# Nanobody substitutions at the interface with IbaG

The target is the acid stress protein IbaG from Buchnera aphidicola.

Target sequence: MQLDKIQNTIKNQLNLKKVLISNHNNHFLITAIGNSFIGMNSLKRQKSIYKILMPYFLTKEIHAVQIQAYTVSEWDQKKFNEK

Starting nanobody, numbered sequentially along the chain: QVQLQESGGGLVQAGGSLRLSCAASGGTISTYDIAWFRQAPGKAREFAAGIYTYVDVTDYEDSVKGRFTISRDNAKNTMYLQMNSLKPEDTAVYYCAARPDHVYSPLSDLSEFDYWGKGTQVTVSS

Backbone model:
Amino acid sequence: MQLDKIQNTIKNQLNLKKVLISNHNNHFLITAIGNSFIGMNSLKRQKSIYKILMPYFLTKEIHAVQIQAYTVSEWDQKKFNEK
Amino acid sequence: QVQLQESGGGLVQAGGSLRLSCAASGGTISTYDIAWFRQAPGKAREFAAGIYTYVDVTDYEDSVKGRFTISRDNAKNTMYLQMNSLKPEDTAVYYCAARPDHVYSPLSDLSEFDYWGKGTQVTVSS
């Protein structure tokens, strides 16, 4: 499986700072960080990534995914609060 | 509580056509992913056709591609399956199903569908 290809596709199409994909209990967890998400609620952010993933669902290269999407400041705040 | 009810099944000769309907009640399905599944005698229920609603993308199982067309009429809260060029291998009970449009998995994953119809029999004679 070429997770790096999927990560790069999401990152480039949405002009994001960082995209990480990991496997959790037979689900892929996608963490996406970038300021293209400013002004978008969580569901809208998730669906923008979901649209990019659609070819991989159609080819069955991916199964179920969970999507977490942050602006840069939201990500920085999240990491600060976890200290 | 959404309830789904199929209609339009029946007996048809090979090469013929049928149109299945699935009416929803008790709630709207306009924002749900929708799909048709089928179960031939002695076999597992399998995906036939579906719509990823948010992205407006339609998917078909290879064996029905080009012959079956899924559609919906949101004003009537109804989904349809137009089946053309029917073959004996298409004989099955056909089920309509719906799931939230934020279930991020393939439509073929039947475990992710919350609402199911009771099924309608389609029999294609040679």

All structures and outcomes here are computed by a prediction model, not measured, and real binding may differ.

## CDR3 near the target's Phe57 and His63

Problem 1. In the binder's CDR3, Ser105 touches the target's Ala64, Pro106 rests on its Phe57 and His63, and Ser108 has no lasting contact. What does S105Q+P106G+S108T do?

Solution. Predicted affinity increases, and this becomes the working design. Gln105 still touches Ala64, Thr108 grazes the target's Lys60, and binder Asp59 gains a salt bridge to that lysine. Gly106 makes a backbone hydrogen bond with His63, plausibly using the amide hydrogen that proline lacks, though no substitution is tested alone.

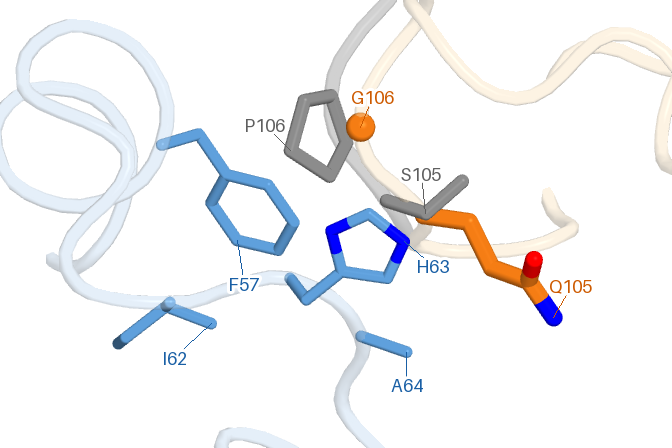
S105Q+P106G near the target's Phe57, His63 and Ala64, with old side chains gray, new ones orange and target residues blue. Each close-up shows one of several predicted models, with close polar atoms joined by dashes; only those that persist from model to model count as bonds in the text.

Problem 2. Binder Gly106 meets the target's His63 through its backbone. How does G106V compare?

Solution. The modelled interaction gets much stronger, and the substitution is kept. Val106 retains the hydrogen bond while nestling against the target's Phe57, Lys60 and His63. It probably fills nonpolar space that glycine leaves empty.

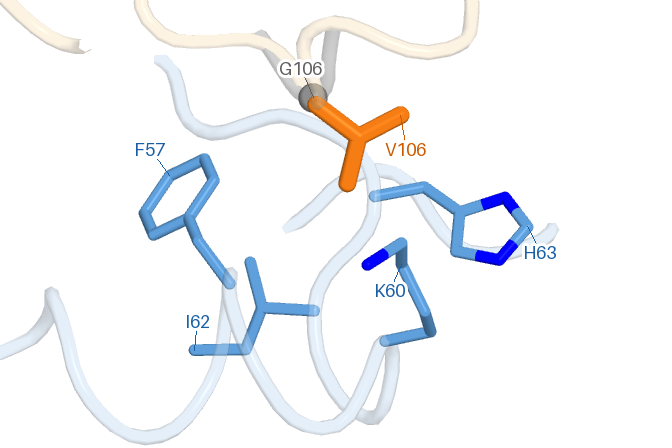
G106V beside the target's Phe57, Lys60 and His63.

Problem 3. Binder Tyr104 lies against the target's Gln46, Lys47, Tyr50 and Val65, hydrogen-bonding to Gln46 and, backbone to backbone, to Val65. Val106 covers the target's Phe57. What follows from Y104G+V106T?

Solution. Predicted affinity falls sharply, and the model cannot place the binder reliably. Losing the ring and adding a hydroxyl beside Phe57 could both contribute. The working design is unchanged.

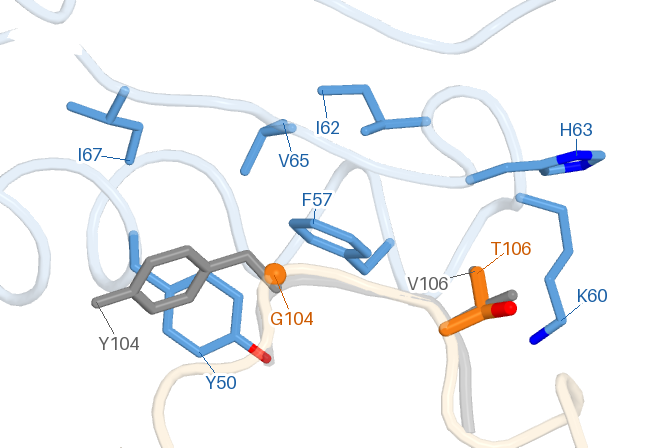
Y104G+V106T near the target's Tyr50, Phe57, His63 and Val65.

## The target's helical face and neighbouring strand

Problem 4. Val55, in the binder's CDR2, sits against the target's helical residues Lys51 and Met54. What is the effect of V55G?

Solution. The modelled interface deteriorates greatly, so valine stays. Gly55 holds no contact, the binder shifts, and its Tyr54 leaves the target's Lys47. Valine's small hydrophobic side chain seems to seat CDR2 on the helix.

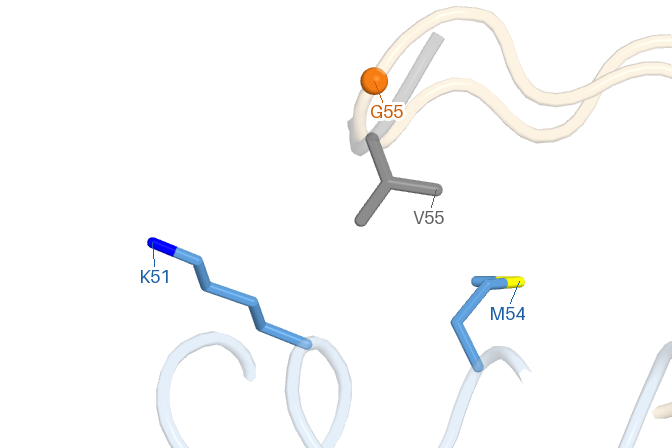
V55G next to the target's Lys51 and Met54.

Problem 5. Binder Val103 has no stable contact, while Tyr104 spans the target's Gln46, Lys47, Tyr50 and Val65. How does V103T+Y104W fare?

Solution. It underperforms badly in silico and is dropped. Thr103 brushes Val65. Trp104 keeps the hydrogen bonds but loses Lys47, and the salt bridge from binder Asp101 to that lysine disappears. The larger ring may fit poorly, although Thr103 could share the blame.

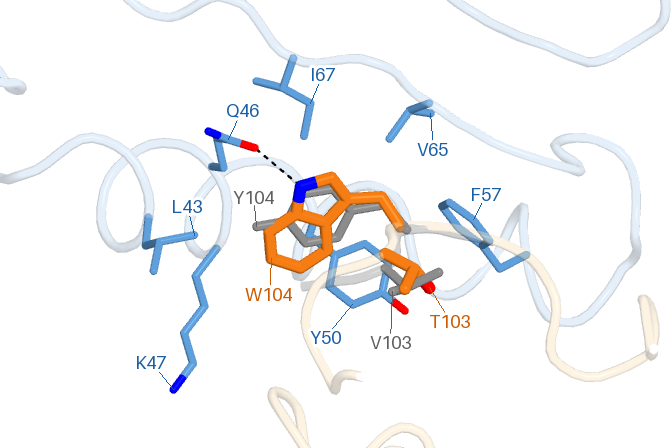
V103T+Y104W near the target's Gln46, Lys47, Tyr50 and Val65.

Problem 6. Binder Asp59 touches the target's Leu58 and pairs with its Lys60, and Tyr104 lies between its Tyr50 and Val65. What happens with D59M+Y104E?

Solution. Predicted affinity decreases steeply, with no trustworthy binding pose, and neither substitution is kept. Methionine cannot form the salt bridge, and glutamate brings charge to a largely nonpolar site. Either might be responsible.

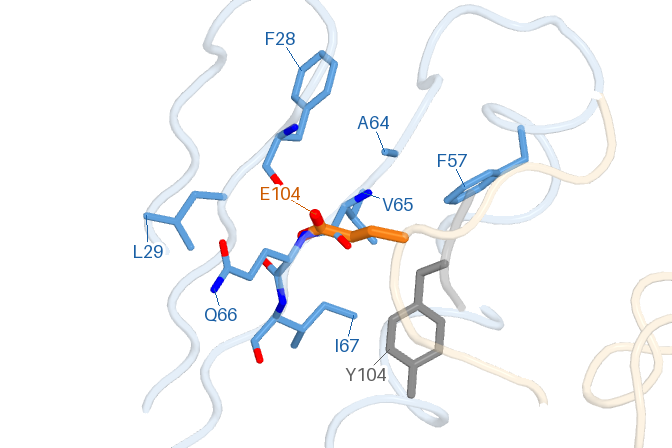
Y104E, laid onto the earlier design's pose, near the target's Phe57, Val65 and Ile67.

Problem 7. Binder Gln105 touches the target's Ala64, and Val106 its Phe57, Lys60 and His63. What does Q105S+V106L do?

Solution. Predicted affinity is about the same, so the working design stands. Both new residues keep the old contacts, including the backbone bond to His63. Position 106 apparently accommodates either aliphatic side chain, and the length of 105 seems to matter little.

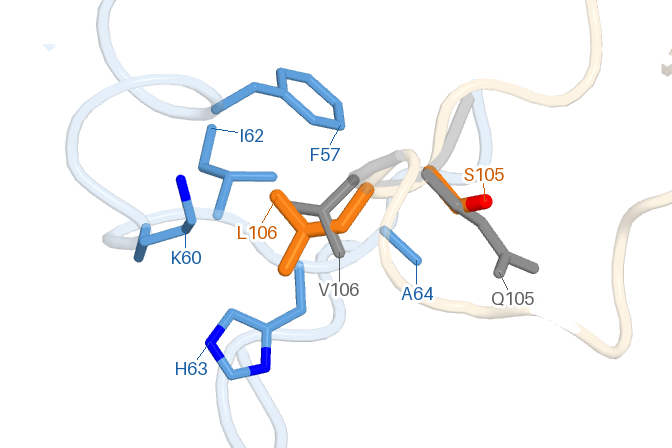
Q105S+V106L beside the target's Phe57, Lys60, His63 and Ala64.

Problem 8. Binder Tyr54 leans on the target's Lys47, Asp101 forms a salt bridge with it, and His102 touches the target's Leu43. How does Y54R+D101L+H102V compare?

Solution. The modelled interaction gets weaker, and the set is discarded. Arg54 rests on the target's Tyr50, while Leu101 and Val102 find no regular partner. Removing an acid and adding a base near Lys47 may be unfavorable, and small contact gains elsewhere do not compensate.

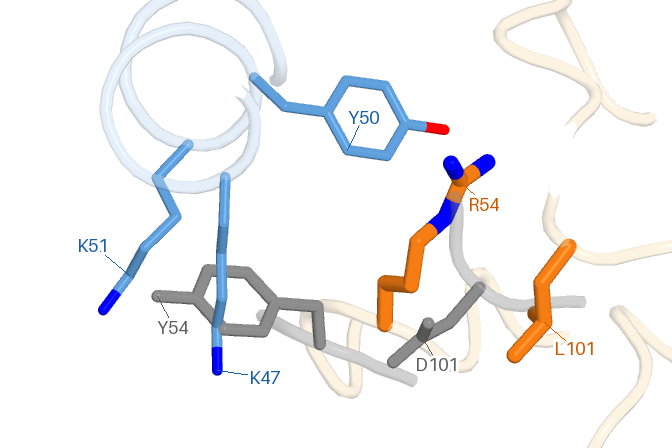
Y54R and D101L near the target's Lys47, Tyr50 and Lys51.

Problem 9. Binder Val57 covers the target's Met54 and Leu58, Asp101 pairs with its Lys47, and Thr108 skims its Lys60. What comes of V57K+D101S+T108G?

Solution. Predicted affinity falls, and nothing is carried forward. Lys57 keeps only Met54, Ser101 offers Lys47 a hydrogen bond in place of the salt bridge, and both Gly108 and binder Val106 are clear of Lys60. Lysine likely suits the hydrophobic patch poorly, but the losses cannot be separated.

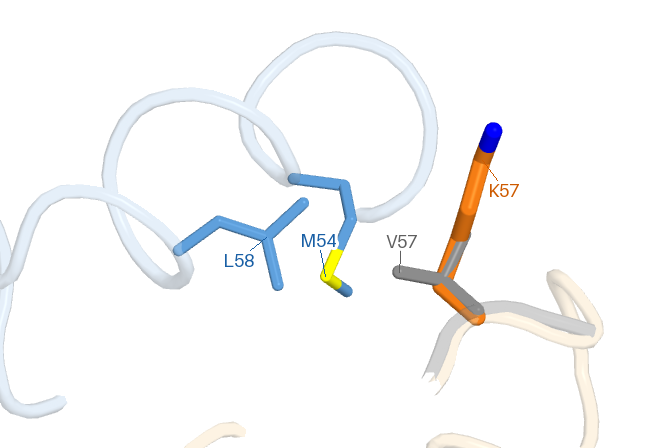
V57K beside the target's Met54 and Leu58.

Problem 10. Binder Tyr52 lies on the target's Met54 and Leu58, and Tyr104 against its Tyr50 and Val65. What is the result of Y52N+Y104V?

Solution. The modelled interface deteriorates severely, leaving the binder's position uncertain, and the pair is rejected. Both loops lose an aromatic ring, and the smaller replacements probably cover too little nonpolar surface.

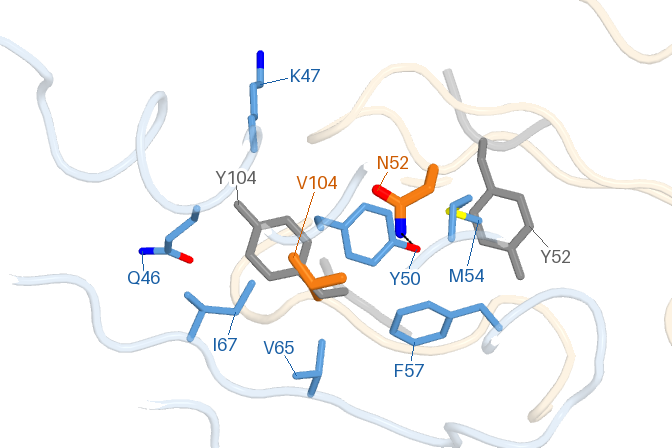
Y52N+Y104V near the target's Tyr50, Met54 and Val65.

Problem 11. Binder Asp59 pairs with the target's Lys60, and Tyr104 reaches from its Gln46 to its Val65. How does D59R+Y104S fare?

Solution. Predicted affinity decreases greatly and no dependable pose emerges, so the working design remains. Arginine would face a like charge, and serine is too short to replace a ring. Both are plausible causes.

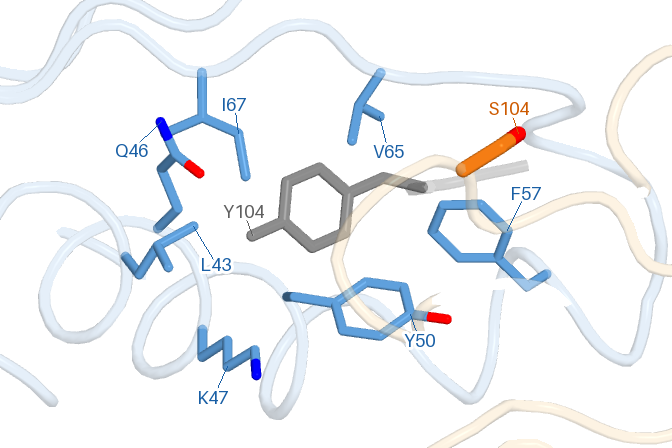
Y104S, laid onto the earlier design's pose, near the target's Gln46, Tyr50 and Val65.

Problem 12. Binder Thr58 grazes the target's Leu58, Val103 has no consistent contact, and Tyr104 touches the target's Gln46, Lys47, Tyr50 and Val65. What does T58D+V103I+Y104K do?

Solution. It underperforms in silico and is set aside. Asp58 and Ile103 make only glancing contacts. Lys104 keeps the hydrogen bonds and lies along the target's Tyr50, Val65 and Ile67, but binder Asp101 and His102 lose the target's Lys47 and Leu43. The added charge may disturb that end of CDR3.

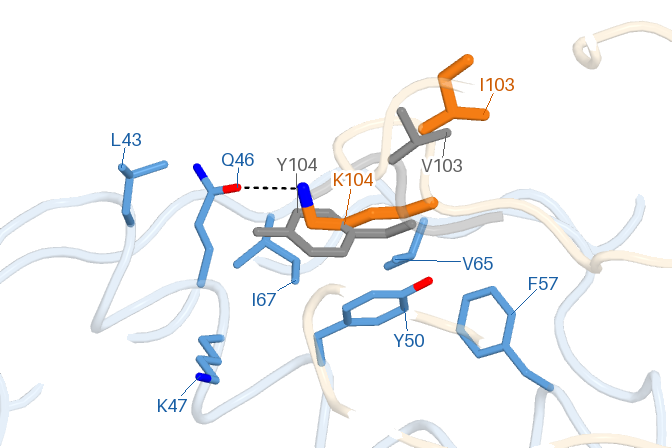
V103I and Y104K near the target's Gln46, Tyr50, Val65 and Ile67.

## CDR3 from position 104 to 108

Problem 13. Binder Val106 rests on the target's Phe57, Lys60 and His63, with Thr108 just reaching Lys60. What follows from V106L+T108S?

Solution. The modelled interaction is essentially unchanged, and the working design is retained. Leu106 reproduces valine's contacts, and Ser108 loses the faint touch on Lys60, which seems to contribute little.

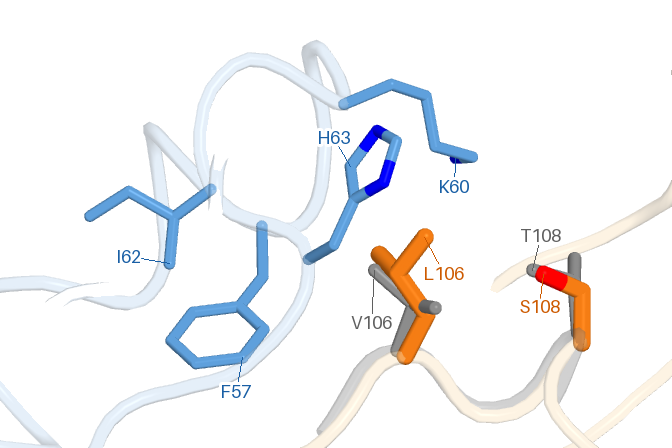
V106L+T108S beside the target's Phe57, Lys60 and His63.

Problem 14. Binder Tyr104 hydrogen-bonds to the target's Gln46 and stacks against its Tyr50. What does Y104K do by itself?

Solution. Predicted affinity falls, so tyrosine stays. The contacts resemble trial 12: the hydrogen bonds survive, binder Asp101 and His102 lose their partners, and added CDR2 contacts do not make up the difference. Lysine's long chain probably imitates the ring only partly, while placing positive charge near the target's Lys47.

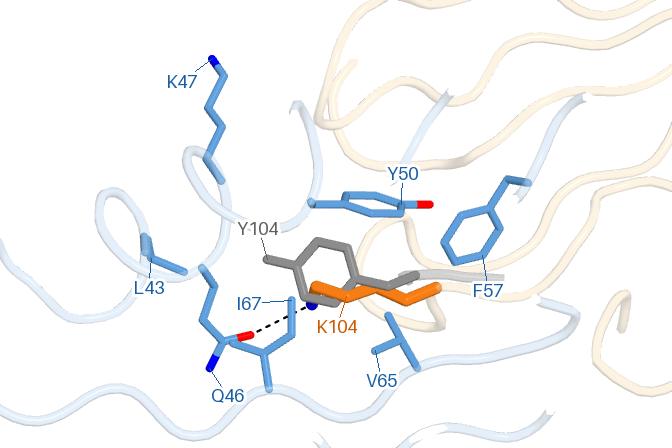
Y104K among the target's Gln46, Lys47, Tyr50, Val65 and Ile67.

Problem 15. Binder Tyr104 hydrogen-bonds to the target's Gln46 while its ring meets Lys47, Tyr50 and Val65, and Gln105 touches the target's Ala64. How does Y104F+Q105S compare?

Solution. Predicted affinity rises, giving a new working design. Phe104 loses the Gln46 hydrogen bond but keeps the packing and the backbone bond to Val65, and Ser105 still touches Ala64. Q105S was part of a neutral pair in trial 7, which points toward phenylalanine without proving it. The site may prefer a purely nonpolar ring.

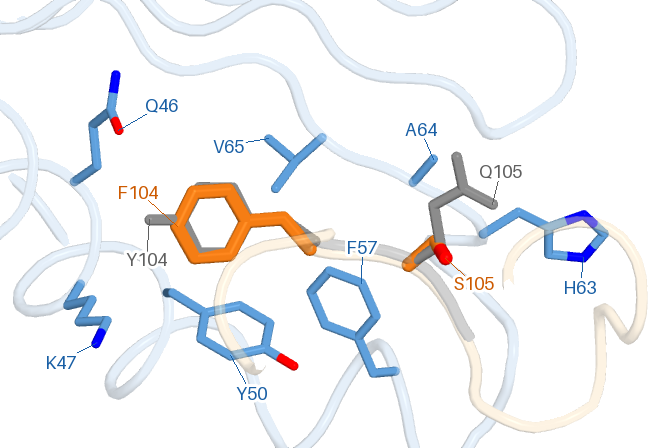
Y104F+Q105S near the target's Gln46, Tyr50, Ala64 and Val65.

## Around the target's Lys47 and Tyr50

Problem 16. Binder Tyr52 covers the target's Met54 and Leu58, and Tyr54 leans on its Lys47. What is the effect of Y52F+Y54R?

Solution. The modelled interface deteriorates, and the pair is not adopted. Phe52 trades Leu58 for the target's Tyr50 and Phe57, and Arg54 touches its Leu43, Lys47 and Tyr50. Binder Asp101 and Phe104 lose Lys47, and His102 loses Leu43. As in trial 8, arginine may be unwelcome beside a lysine, though neither trial isolates it.

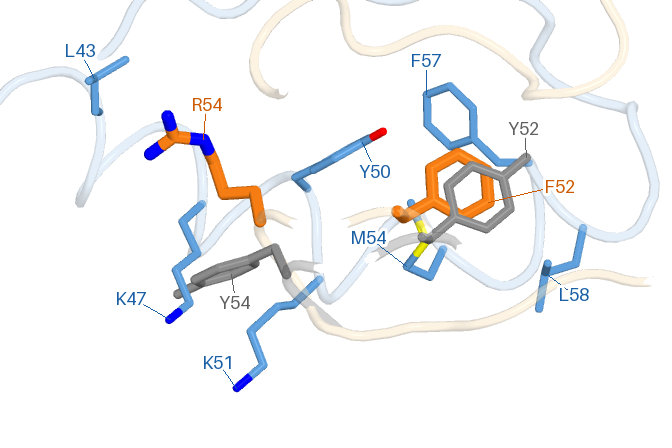
Y52F+Y54R near the target's Lys47, Tyr50, Met54 and Leu58.

Problem 17. Arg99, early in the binder's CDR3, only brushes the target's Tyr50. What does R99I do?

Solution. Predicted affinity decreases sharply, so arginine stays. Ile99 has no lasting contact, and binder Ser105 and Val106 lose the target's Ala64 and Lys60, respectively. Arginine's own contact is too slight to explain this, so it may support the loop's shape.

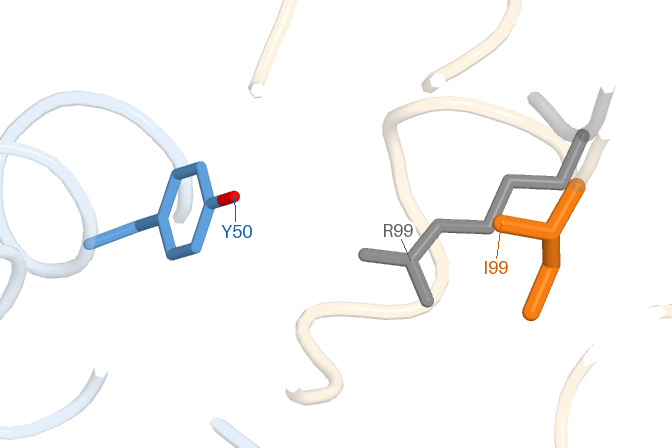
R99I near the target's Tyr50.

Problem 18. Starting again from binder Arg99 and its light touch on the target's Tyr50, how does R99L fare?

Solution. The modelled interaction gets far weaker, and this substitution is dropped too. Leu99 makes no regular contact. Binder Asp33 gains a hydrogen bond to Tyr50, but Val57, Asp59 and Asp101 lose the target's Met54, Leu58 and Lys47, respectively. Changes across both loops again suggest a structural role for arginine.

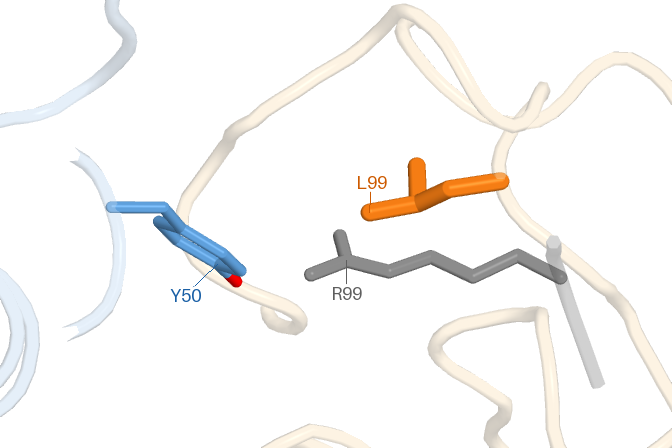
R99L near the target's Tyr50.

Problem 19. Binder Tyr54 rests on the target's Lys47, and Thr108 skims its Lys60. What comes of Y54L+T108S?

Solution. Predicted affinity holds roughly level, and the working design stays. Leu54 touches the target's Leu43, Lys47 and Tyr50, while Ser108 grazes Lys60. The binder's Asp101 salt bridge and His102 contact disappear, so these seem replaceable, perhaps offset by leucine's wider packing.

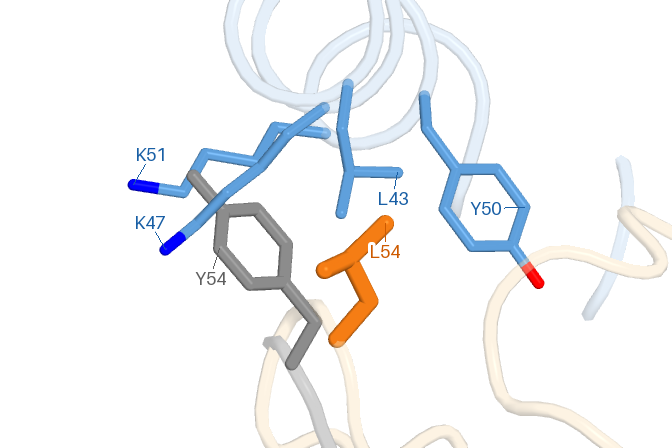
Y54L beside the target's Leu43, Lys47 and Tyr50.

## What IbaG wants from a binder

The best design comes from trial 15 and differs from the start by Y104F+P106V+S108T. Its predicted affinity is much higher, and its interface is modelled with confidence.

Best design: QVQLQESGGGLVQAGGSLRLSCAASGGTISTYDIAWFRQAPGKAREFAAGIYTYVDVTDYEDSVKGRFTISRDNAKNTMYLQMNSLKPEDTAVYYCAARPDHVFSVLTDLSEFDYWGKGTQVTVSS

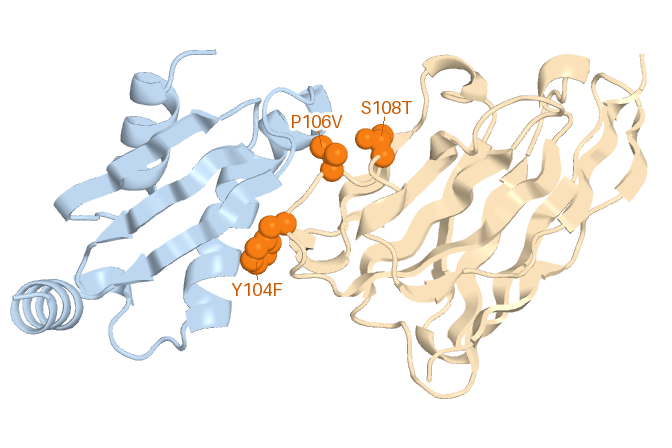
The whole final complex, with the target pale blue, the binder pale orange and side chains that differ from the start as orange spheres.

The predictions favor a CDR3 that makes backbone hydrogen bonds to the target's Val65 and His63, with nonpolar side chains at both points. Binder position 104 does best with phenylalanine, followed by tyrosine, against the target's Tyr50 and Val65. Position 106 suits valine or leucine beside the target's Phe57, while 105 and 108 appear tolerant.

In CDR2, the models favor keeping Val55 on the target's Lys51 and Met54. Less direct evidence supports Tyr52 and Val57 over the target's Met54 and Leu58, and Asp59 opposite its Lys60. Binder position 54 accepts tyrosine or leucine. Asp101 complements the target's Lys47, though that salt bridge is not indispensable.

The predictions argue against glycine at 55, lysine at 104, and isoleucine or leucine in place of Arg99, despite its minimal target contact. Small, acidic or oversized residues at 104, and new positive charges in CDR2, also fare poorly, although these are seen only alongside other substitutions.